# Nanobody substitutions against the aspartate carbamoyltransferase regulatory chain

Target, the aspartate carbamoyltransferase regulatory chain: MEKKKELTVSAIENGTVIDHIPADKVFQVVKILGLDRVSTPVYFGINVESKKYGTKGFIKASNKYFETEDVNKIALVAPTASIIEIKDFEVVNKQTVTIPDSIEHIVKCFNPNCVTNKEHDVPTKFTVIKDAQGNIKLHCHYCEKNTTQDKLEFI

Starting nanobody, numbered sequentially like the target: EVQLQASGGGLVQAGGSLRLSCAASGRLFSDSAMAWFRQAPGKEREFVTAISLDNGYTSYTDSVKGRFTISRDNAKNTVYLEMNSLKPEDTAVYYCATGDLEIGPDGVDEEDVDYWGQGTQVTVSS

Modelled complex:
Amino acid sequence: MEKKKELTVSAIENGTVIDHIPADKVFQVVKILGLDRVSTPVYFGINVESKKYGTKGFIKASNKYFETEDVNKIALVAPTASIIEIKDFEVVNKQTVTIPDSIEHIVKCFNPNCVTNKEHDVPTKFTVIKDAQGNIKLHCHYCEKNTTQDKLEFI
Amino acid sequence: EVQLQASGGGLVQAGGSLRLSCAASGRLFSDSAMAWFRQAPGKEREFVTAISLDNGYTSYTDSVKGRFTISRDNAKNTVYLEMNSLKPEDTAVYYCATGDLEIGPDGVDEEDVDYWGQGTQVTVSS
């Protein structure tokens, strides 16, 4: 009888697990957190079965803990995500990401005519707007146009 | 559609050790967790420990930290609870549980459990 084989990733002793990432967003989250440039172990999975979401992704970053600005980047890309802090193989903190009310500098305005795209040192600034369906848009402080989530471009 | 079989309970002297097993049959999703709860006579059922099936992180109630260790064998869909330095206050029926359980530093919410085992009696004599 052939046993069903499952791909498993080792538990991390210390660090952060980012769980319940939309399956197609794992690599984007790796990139925006700079995890492709670290020397400590990073493990991830995509298209993992999830009862709650159908499929999901995850990231395990050994010996890494993330600050509020990093959590805000995750919330913009992966609003379903949970941030789980691990010490000595035990959960010591857990939070569901919170979509911030405003975003500065980390997202480019999609409007090529925006002053933030035309002038050298004008950082972007957005107000986060949530609609009745729970979708978010970034309202640009300068050109007043809205960027949808599918058009986000991180600086 | 998931069935849980807990075993390994018994009578043991204070300071002794026991190993509980919980074998799951049926399909478990990768974001499931397996947990142990216990219910002492006259008390409400309480969280003991849990382990995430996909990520391996754990949580323990304070009264068992350092004495109990949860582990898993994903190939067999089985979790184990190694109980050392047992105390009379550990006397309870121990239940294994599974579901879409969100493990936090304070454990898991009993209301989120999808499936319960029958329980196994642990009795610690002084």
């Amino acid at each position: 009888m052939e046993k069903k084989k499952e791909l498993t990733v080792s538990a991390i002793e210390n660090g952060t697990v980012i769980d319940h990432i939309p399956a197609d967003k794992v690599f984007q989250v790796v990139k925006i957190l700079g995890l492709d440039r670290v020397s400590t172990p990073v493990y991830f999975g995509i298209n993992v079965e999830s009862k709650k979401y159908g499929t999901k992704g995850f990231i395990k970053a050994s010996n890494k803990y993330f600050e509020t600005e990093d959590v805000n980047k995750i919330a913009l890309v992966a609003p379903t995500a949970s941030i789980i802090e691990i010490k000595d193989f035990e959960v010591v903190n857990k939070q569901t990401v919170t979509i911030p009310d405003s975003i500065e500098h980390i997202v480019k305005c999609f409007n090529p005519n925006c002053v933030t795209n035309k002038e050298h040192d004008v950082p972007t600034k957005f107000t986060v707007i949530k609609d009745a369906q729970g979708n978010i848009k970034l309202h640009c402080h300068y050109c007043e146009k809205n960027t949808t989530q599918d058009k986000l471009e991180f600086i | 559609e998931v069935q849980l079989q807990a075993s390994g309970g018994g009578l043991v002297q204070a300071g002794g050790s026991l190993r509980l097993s919980c074998a799951a049959s049926g399909r478990l999703f990768s974001d499931s967790a397996m947990a142990w709860f216990r219910q002492a006579p006259g008390k409400e059922r309480e969280f003991v420990t849990a382990i995430s099936l996909d990520n391996g992180y754990t949580s323990y109630t304070d009264s068992v930290k350092g004495r109990f260790t949860i582990s898993r064998d994903n190939a067999k869909n089985t979790v184990y609870l190694e109980m050392n330095s047992l105390k009379p206050e550990d006397t309870a029926v121990y239940y294994c549980a599974t579901g879409d359980l969100e493990i936090g530093p304070d454990g898991v919410d009993e209301e989120d459990v999808d499936y319960w085992g029958q329980g196994t009696q642990v009795t610690v004599s002084s």

All structures and binding outcomes here are predictions from modeled target–binder complexes, not measurements.

## Trial 1: D31Y

D31Y, in CDR1, was predicted to diminish binding relative to the starting design, which remained the reference. Binder Asp31 had hydrogen-bonded to target Ser50 and the Lys51 backbone, and rested against Lys56. The tyrosine variant could not be placed reliably. A bulky, neutral ring may suit this lysine-lined site less than a small acid.

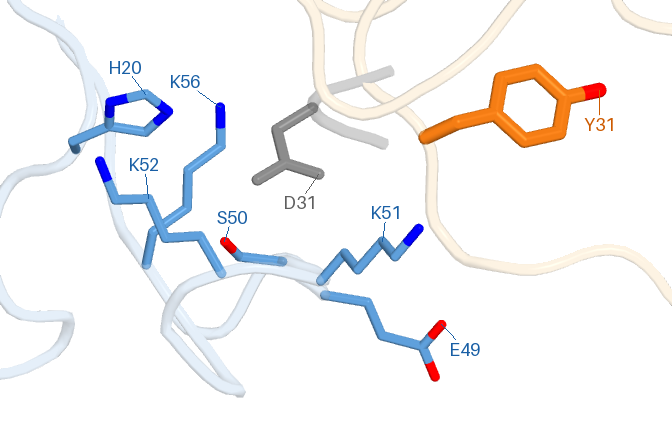
D31Y laid onto the reference pose near target Ser50, Lys51 and Lys56, with the old side chain gray, the new one orange and target residues blue. Each close-up shows one of several predicted models, with close polar atoms joined by dashes; the text goes by what most predictions agree on, which may be fewer bonds.

## Trial 2: D31Q

D31Q was expected to hurt and was dropped. Glutamine can form hydrogen bonds, yet this variant also lacked a dependable pose. Polarity alone seemed unable to replace aspartate's charge or short reach beside target Ser50 and Lys56.

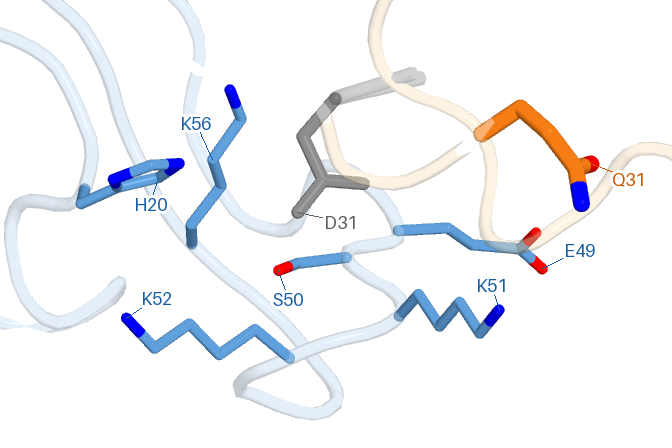
D31Q laid onto the reference pose near target Ser50, Lys51 and Lys56.

## Trial 3: D54L and Y57F

Together, the CDR2 substitutions D54L and Y57F were predicted to boost binding, and the pair became the reference. Binder Asp54 had formed a salt bridge with target Lys56 but sat near the like-charged Asp19. Leu54 instead lay against target Val48 and Phe58. Phe57 kept the tyrosine's contacts with target Ile84, Ile86 and Val91 and added Val17. Binder Asp31 took over the Lys56 salt bridge while losing its bond to the Lys51 backbone.

Less repulsion and better coverage of nonpolar strand residues could explain the gain, though neither substitution was tested alone.

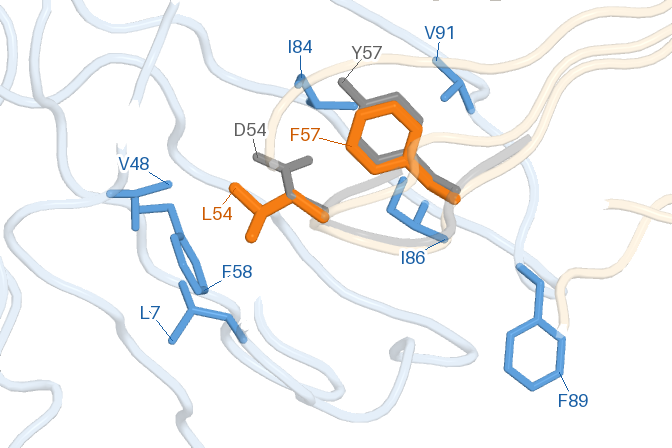
D54L and Y57F with target Val48, Phe58, Ile84, Ile86 and Val91.

## Trial 4: R27G and G56P

Combining R27G in CDR1 with G56P in CDR2 was expected to hurt badly, so neither was kept. Binder Arg27 had formed a salt bridge with target Glu49, while Gly56 only grazed target Ala11 and Phe89. The modeled pose became unreliable. Proline may have distorted CDR2, but its effect could not be separated from losing the arginine.

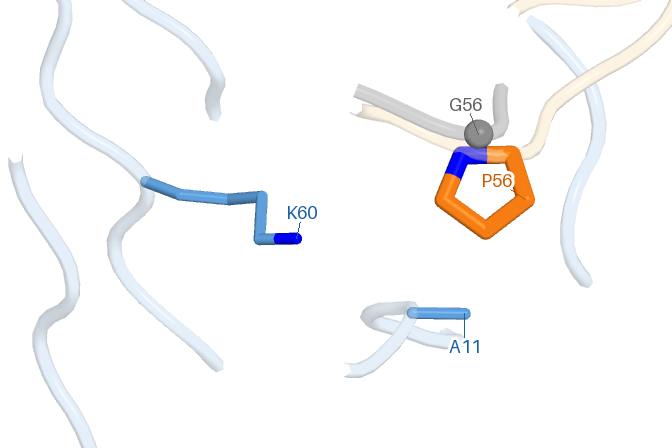
G56P near target Ala11 and Lys60.

## Trial 5: D100Q

D100Q, in CDR3, was predicted to diminish binding sharply and was set aside. Binder Asp100 had only brushed target Lys52, yet the variant had no trustworthy pose. That faint contact did not explain so large a change.

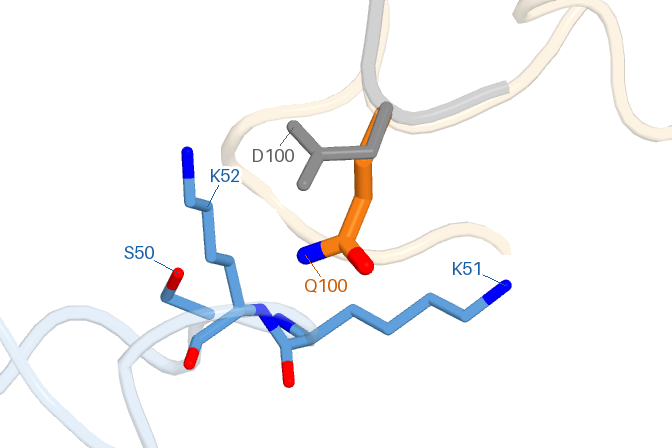
D100Q laid onto the reference pose beside target Ser50, Lys51 and Lys52.

## Trial 6: D31V

A large loss of binding was predicted for D31V, leaving the reference unchanged. Valine could supply neither binder Asp31's hydrogen bond to target Ser50 nor its salt bridge to Lys56, and its placement was uncertain. With tyrosine, glutamine and valine all faring worse, the acidic group looked important.

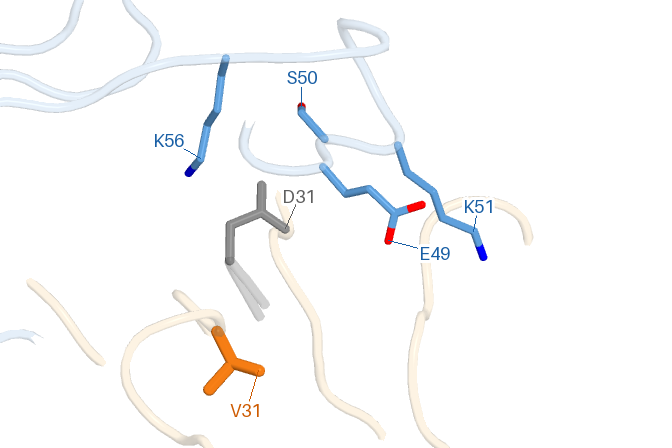
D31V near target Glu49, Ser50, Lys51 and Lys56.

## Trial 7: G104D

G104D, in CDR3, was expected to help and was carried forward. Binder Gly104 had made only glancing contact with target Val91 and Lys94. Aspartate formed a salt bridge with Lys94, so the gain probably came from offering that lysine an opposite charge where there had been no side chain.

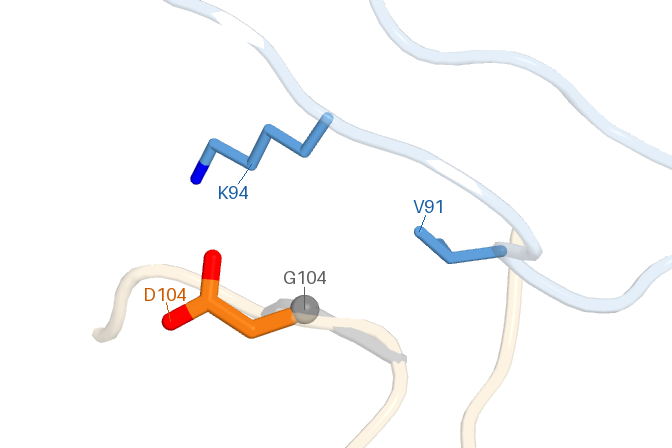
G104D beside target Val91 and Lys94.

## Trial 8: F57L and D100N

F57L with D100N was predicted to diminish binding greatly, and both were discarded. Binder Phe57 had covered target Val17, Ile84, Ile86 and Val91, and Asp100 had leaned on target Lys51. No reliable pose emerged. Losing the ring, the charge or both could have been responsible.

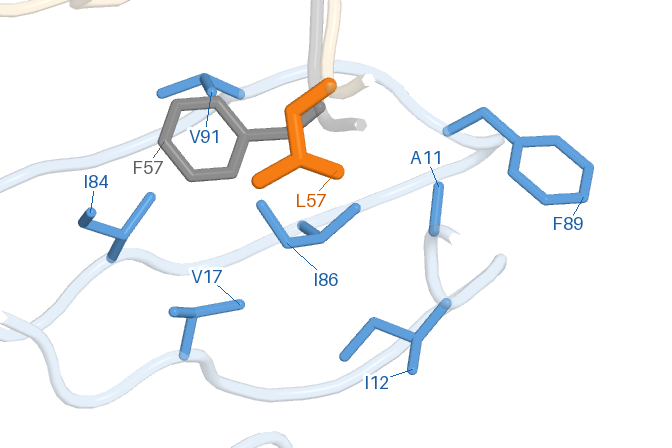
F57L among target Val17, Ile84, Ile86 and Val91.

## Trial 9: N55L

The prediction for N55L, in CDR2, was a boost in binding, making it the new reference. Binder Asn55 had rested against target Lys60, and leucine extended that contact to Asp19 and Phe58. Binder Arg72 also gained a hydrogen bond to the target Val9 backbone, although Leu54 left target Val48 and Glu102 lost a bond to target His20. Covering the Phe58 ring and the aliphatic stem of Lys60 plausibly outweighed those losses.

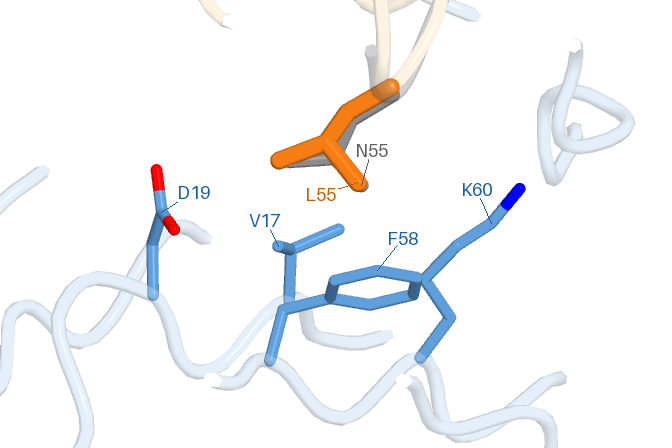
N55L with target Val17, Asp19, Phe58 and Lys60.

## Trial 10: D100Q

On the updated reference, D100Q was expected to make little difference and was not adopted. Where binder Asp100 had skimmed target Lys51 and Lys52, glutamine lay against Lys51 and hydrogen-bonded to its backbone. Binder Glu102 regained its bond to target His20, while Ser30 lost one to the target Glu49 backbone. The contrast with trial 5 suggested that tolerance at position 100 depended on the rest of the interface.

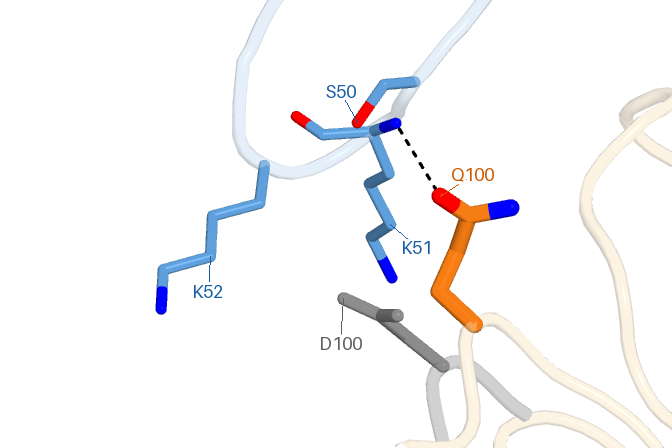
D100Q beside target Ser50, Lys51 and Lys52.

## Trial 11: R27Y

R27Y left predicted binding about the same, and the reference stood. Binder Arg27 had paired with target Glu49 but also lay near the positive Lys4. Tyrosine hydrogen-bonded to Glu49 and rested against it, perhaps trading the salt bridge evenly for neutral contacts and less repulsion.

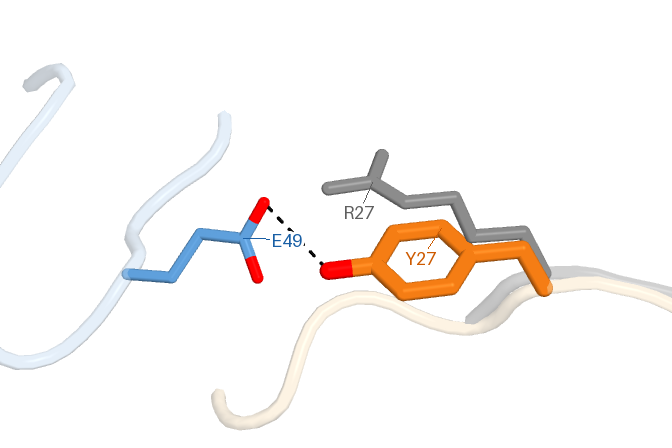
R27Y beside target Glu49.

## Trial 12: F29P

F29P, in CDR1, was expected neither to help nor to hurt, and was not taken up. Binder Phe29 had spanned target Glu49, Ser50 and Lys51, whereas proline hardly reached Glu49. Binder Asp31 exchanged its Ser50 hydrogen bond for one to the Lys51 backbone, and Leu54 returned to target Val48. Such shifts may have offset the missing ring.

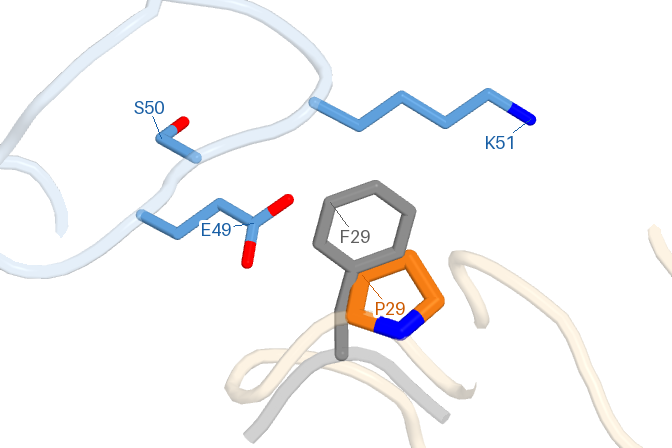
F29P near target Glu49, Ser50 and Lys51.

## Trial 13: F29P, F57Y, D100Q and P105V

As a set, F29P, F57Y, D100Q and P105V were predicted to boost binding, and all entered the reference. Binder Pro29 again gave up most of the phenylalanine's contact, and Tyr57 kept target Ile84, Ile86 and Val91 but not Val17. Gln100 settled against target Lys51. In CDR3, Val105 met target Val91, Val92 and Asn93, as proline had.

Binder Ser30 now bonded to target Glu49 through both backbone and side chain, and Asp31 shifted from Ser50 toward Glu49. That rearrangement may have contributed, but no single substitution could be credited. F29P and D100Q had each been neutral alone on the same reference.

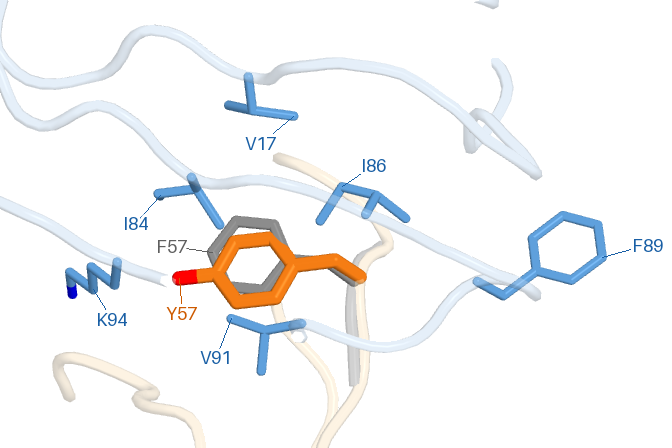
F57Y with target Val17, Ile84, Ile86 and Val91.

## Trial 14: Y57L

Y57L was expected to hurt, so tyrosine stayed. Leucine retained the contacts with target Ile84, Ile86 and Val91 and added Val17. However, backbone hydrogen bonds were lost between binder Thr58 and target Phe89, and between binder Ile103 and target Lys94. An aromatic ring at 57 may hold the binder in better register with this edge of the target.

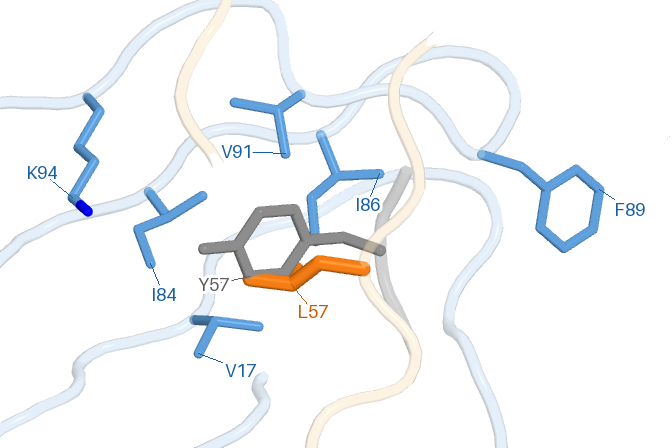
Y57L among target Val17, Ile84, Ile86, Phe89, Val91 and Lys94.

## Trial 15: P29V

Predicted binding diminished with P29V, which was dropped. Valine touched target Glu49 more fully than proline, and binder Asp31 formed a salt bridge with target Lys56. But Asp31 also approached the like-charged target Asp19, and binder Ser30 lost its hydrogen bonds to Glu49. In this design, proline may have served mainly to shape CDR1.

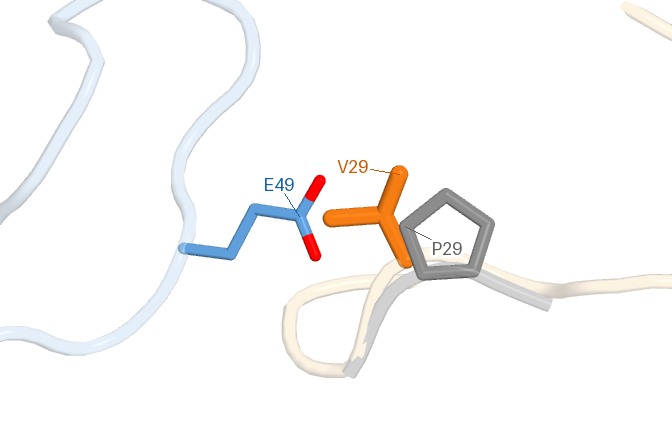
P29V beside target Glu49.

## Trial 16: E102T

E102T, in CDR3, was expected to hurt severely and was not retained. Despite lying near target Asp19, binder Glu102 had hydrogen-bonded to His20 and formed a salt bridge with Lys94. Threonine merely touched Lys94, and binder Ser30's bonds to target Glu49 also vanished. Linking His20 and Lys94 probably required glutamate's length and charge.

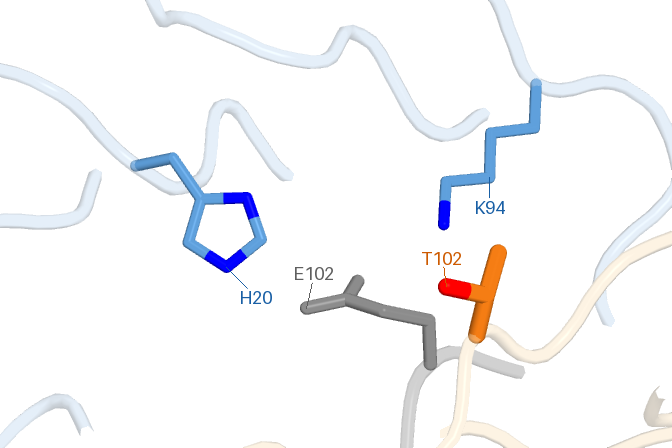
E102T with target His20 and Lys94.

## Trial 17: R27I and D114N

The pair R27I and D114N was predicted to diminish binding, and neither advanced. Binder Arg27 and CDR3's Asp114 had formed salt bridges with target Glu49 and Lys51, respectively. Ile27 found no lasting partner, and Asn114 only grazed Lys51. Removing both charge pairs was a likely cause, though their shares were unresolved.

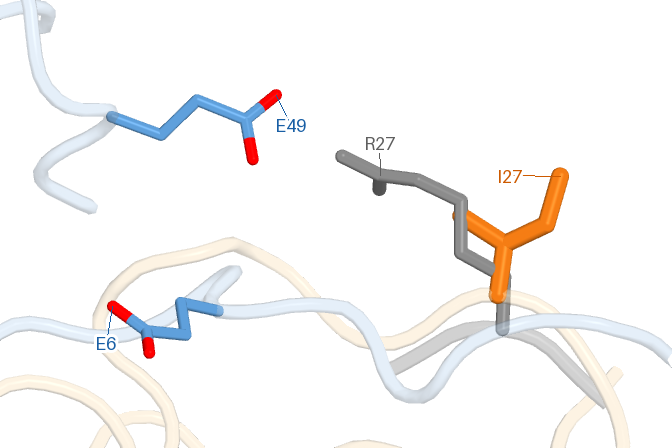
R27I near target Glu6 and Glu49.

## Trial 18: R27Q

Little change in binding was predicted for R27Q, and the reference was kept. Glutamine lost the salt bridge to target Glu49 and made no consistent contact, while binder Ser30's bonds to Glu49 disappeared too. The contacts did not explain this tolerance. Together with R27Y, it suggested that Arg27's salt bridge was dispensable.

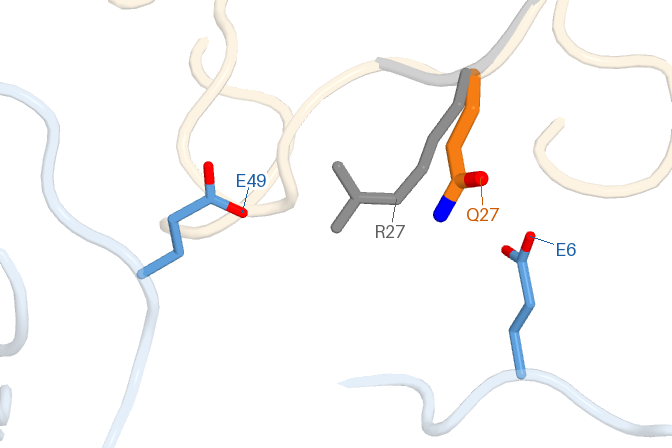
R27Q near target Glu6 and Glu49.

## The final design

The best design came from trial 13: EVQLQASGGGLVQAGGSLRLSCAASGRLPSDSAMAWFRQAPGKEREFVTAISLLLGYTSYTDSVKGRFTISRDNAKNTVYLEMNSLKPEDTAVYYCATGQLEIDVDGVDEEDVDYWGQGTQVTVSS

It carried F29P, D54L, N55L, D100Q, G104D and P105V, with position 57 back at tyrosine. Its interface was modeled with confidence, and it was predicted to bind far better than the starting design.

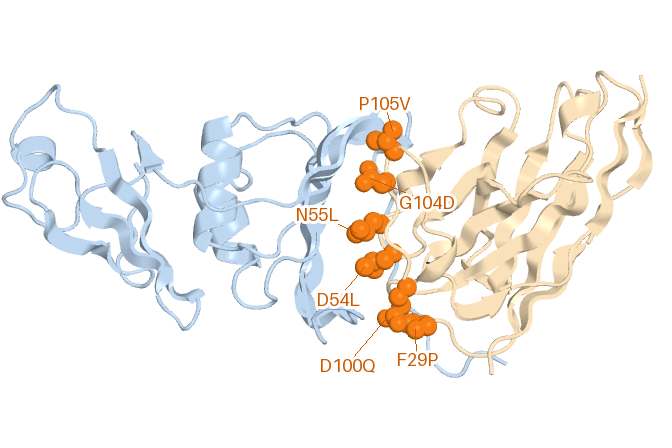
The final complex, with the target pale blue, the binder pale orange and side chains that differ from the start as orange spheres.

## What the predictions favor against this target

The predictions favored nonpolar coverage of the target's strands by CDR2. Leucines at binder positions 54 and 55 covered target Val17, Val48 and Phe58, and an aromatic at 57 covered Ile84, Ile86 and Val91. Binder Thr58 paired its backbone with target Phe89 and Val91, while Val105 lay along Val91 to Asn93.

Around that core, the favored designs placed acids near target lysines. Binder Glu102 linked His20 and Lys94, and Asp31 sat by the Ser50–Lys51 loop. Asp104 was expected to help beside Lys94, although its salt bridge became a simple contact in the final model. Asp114 paired with target Lys51 and Lys65 with target Glu90, but neither was tested alone.

Position 27 tolerated tyrosine or glutamine, while positions 29 and 100 depended on context. The predictions argued against neutral replacements for Asp31, threonine at 102, leucine at 57 and valine in place of Pro29. Added contact at one position was not enough when hydrogen bonds elsewhere were lost.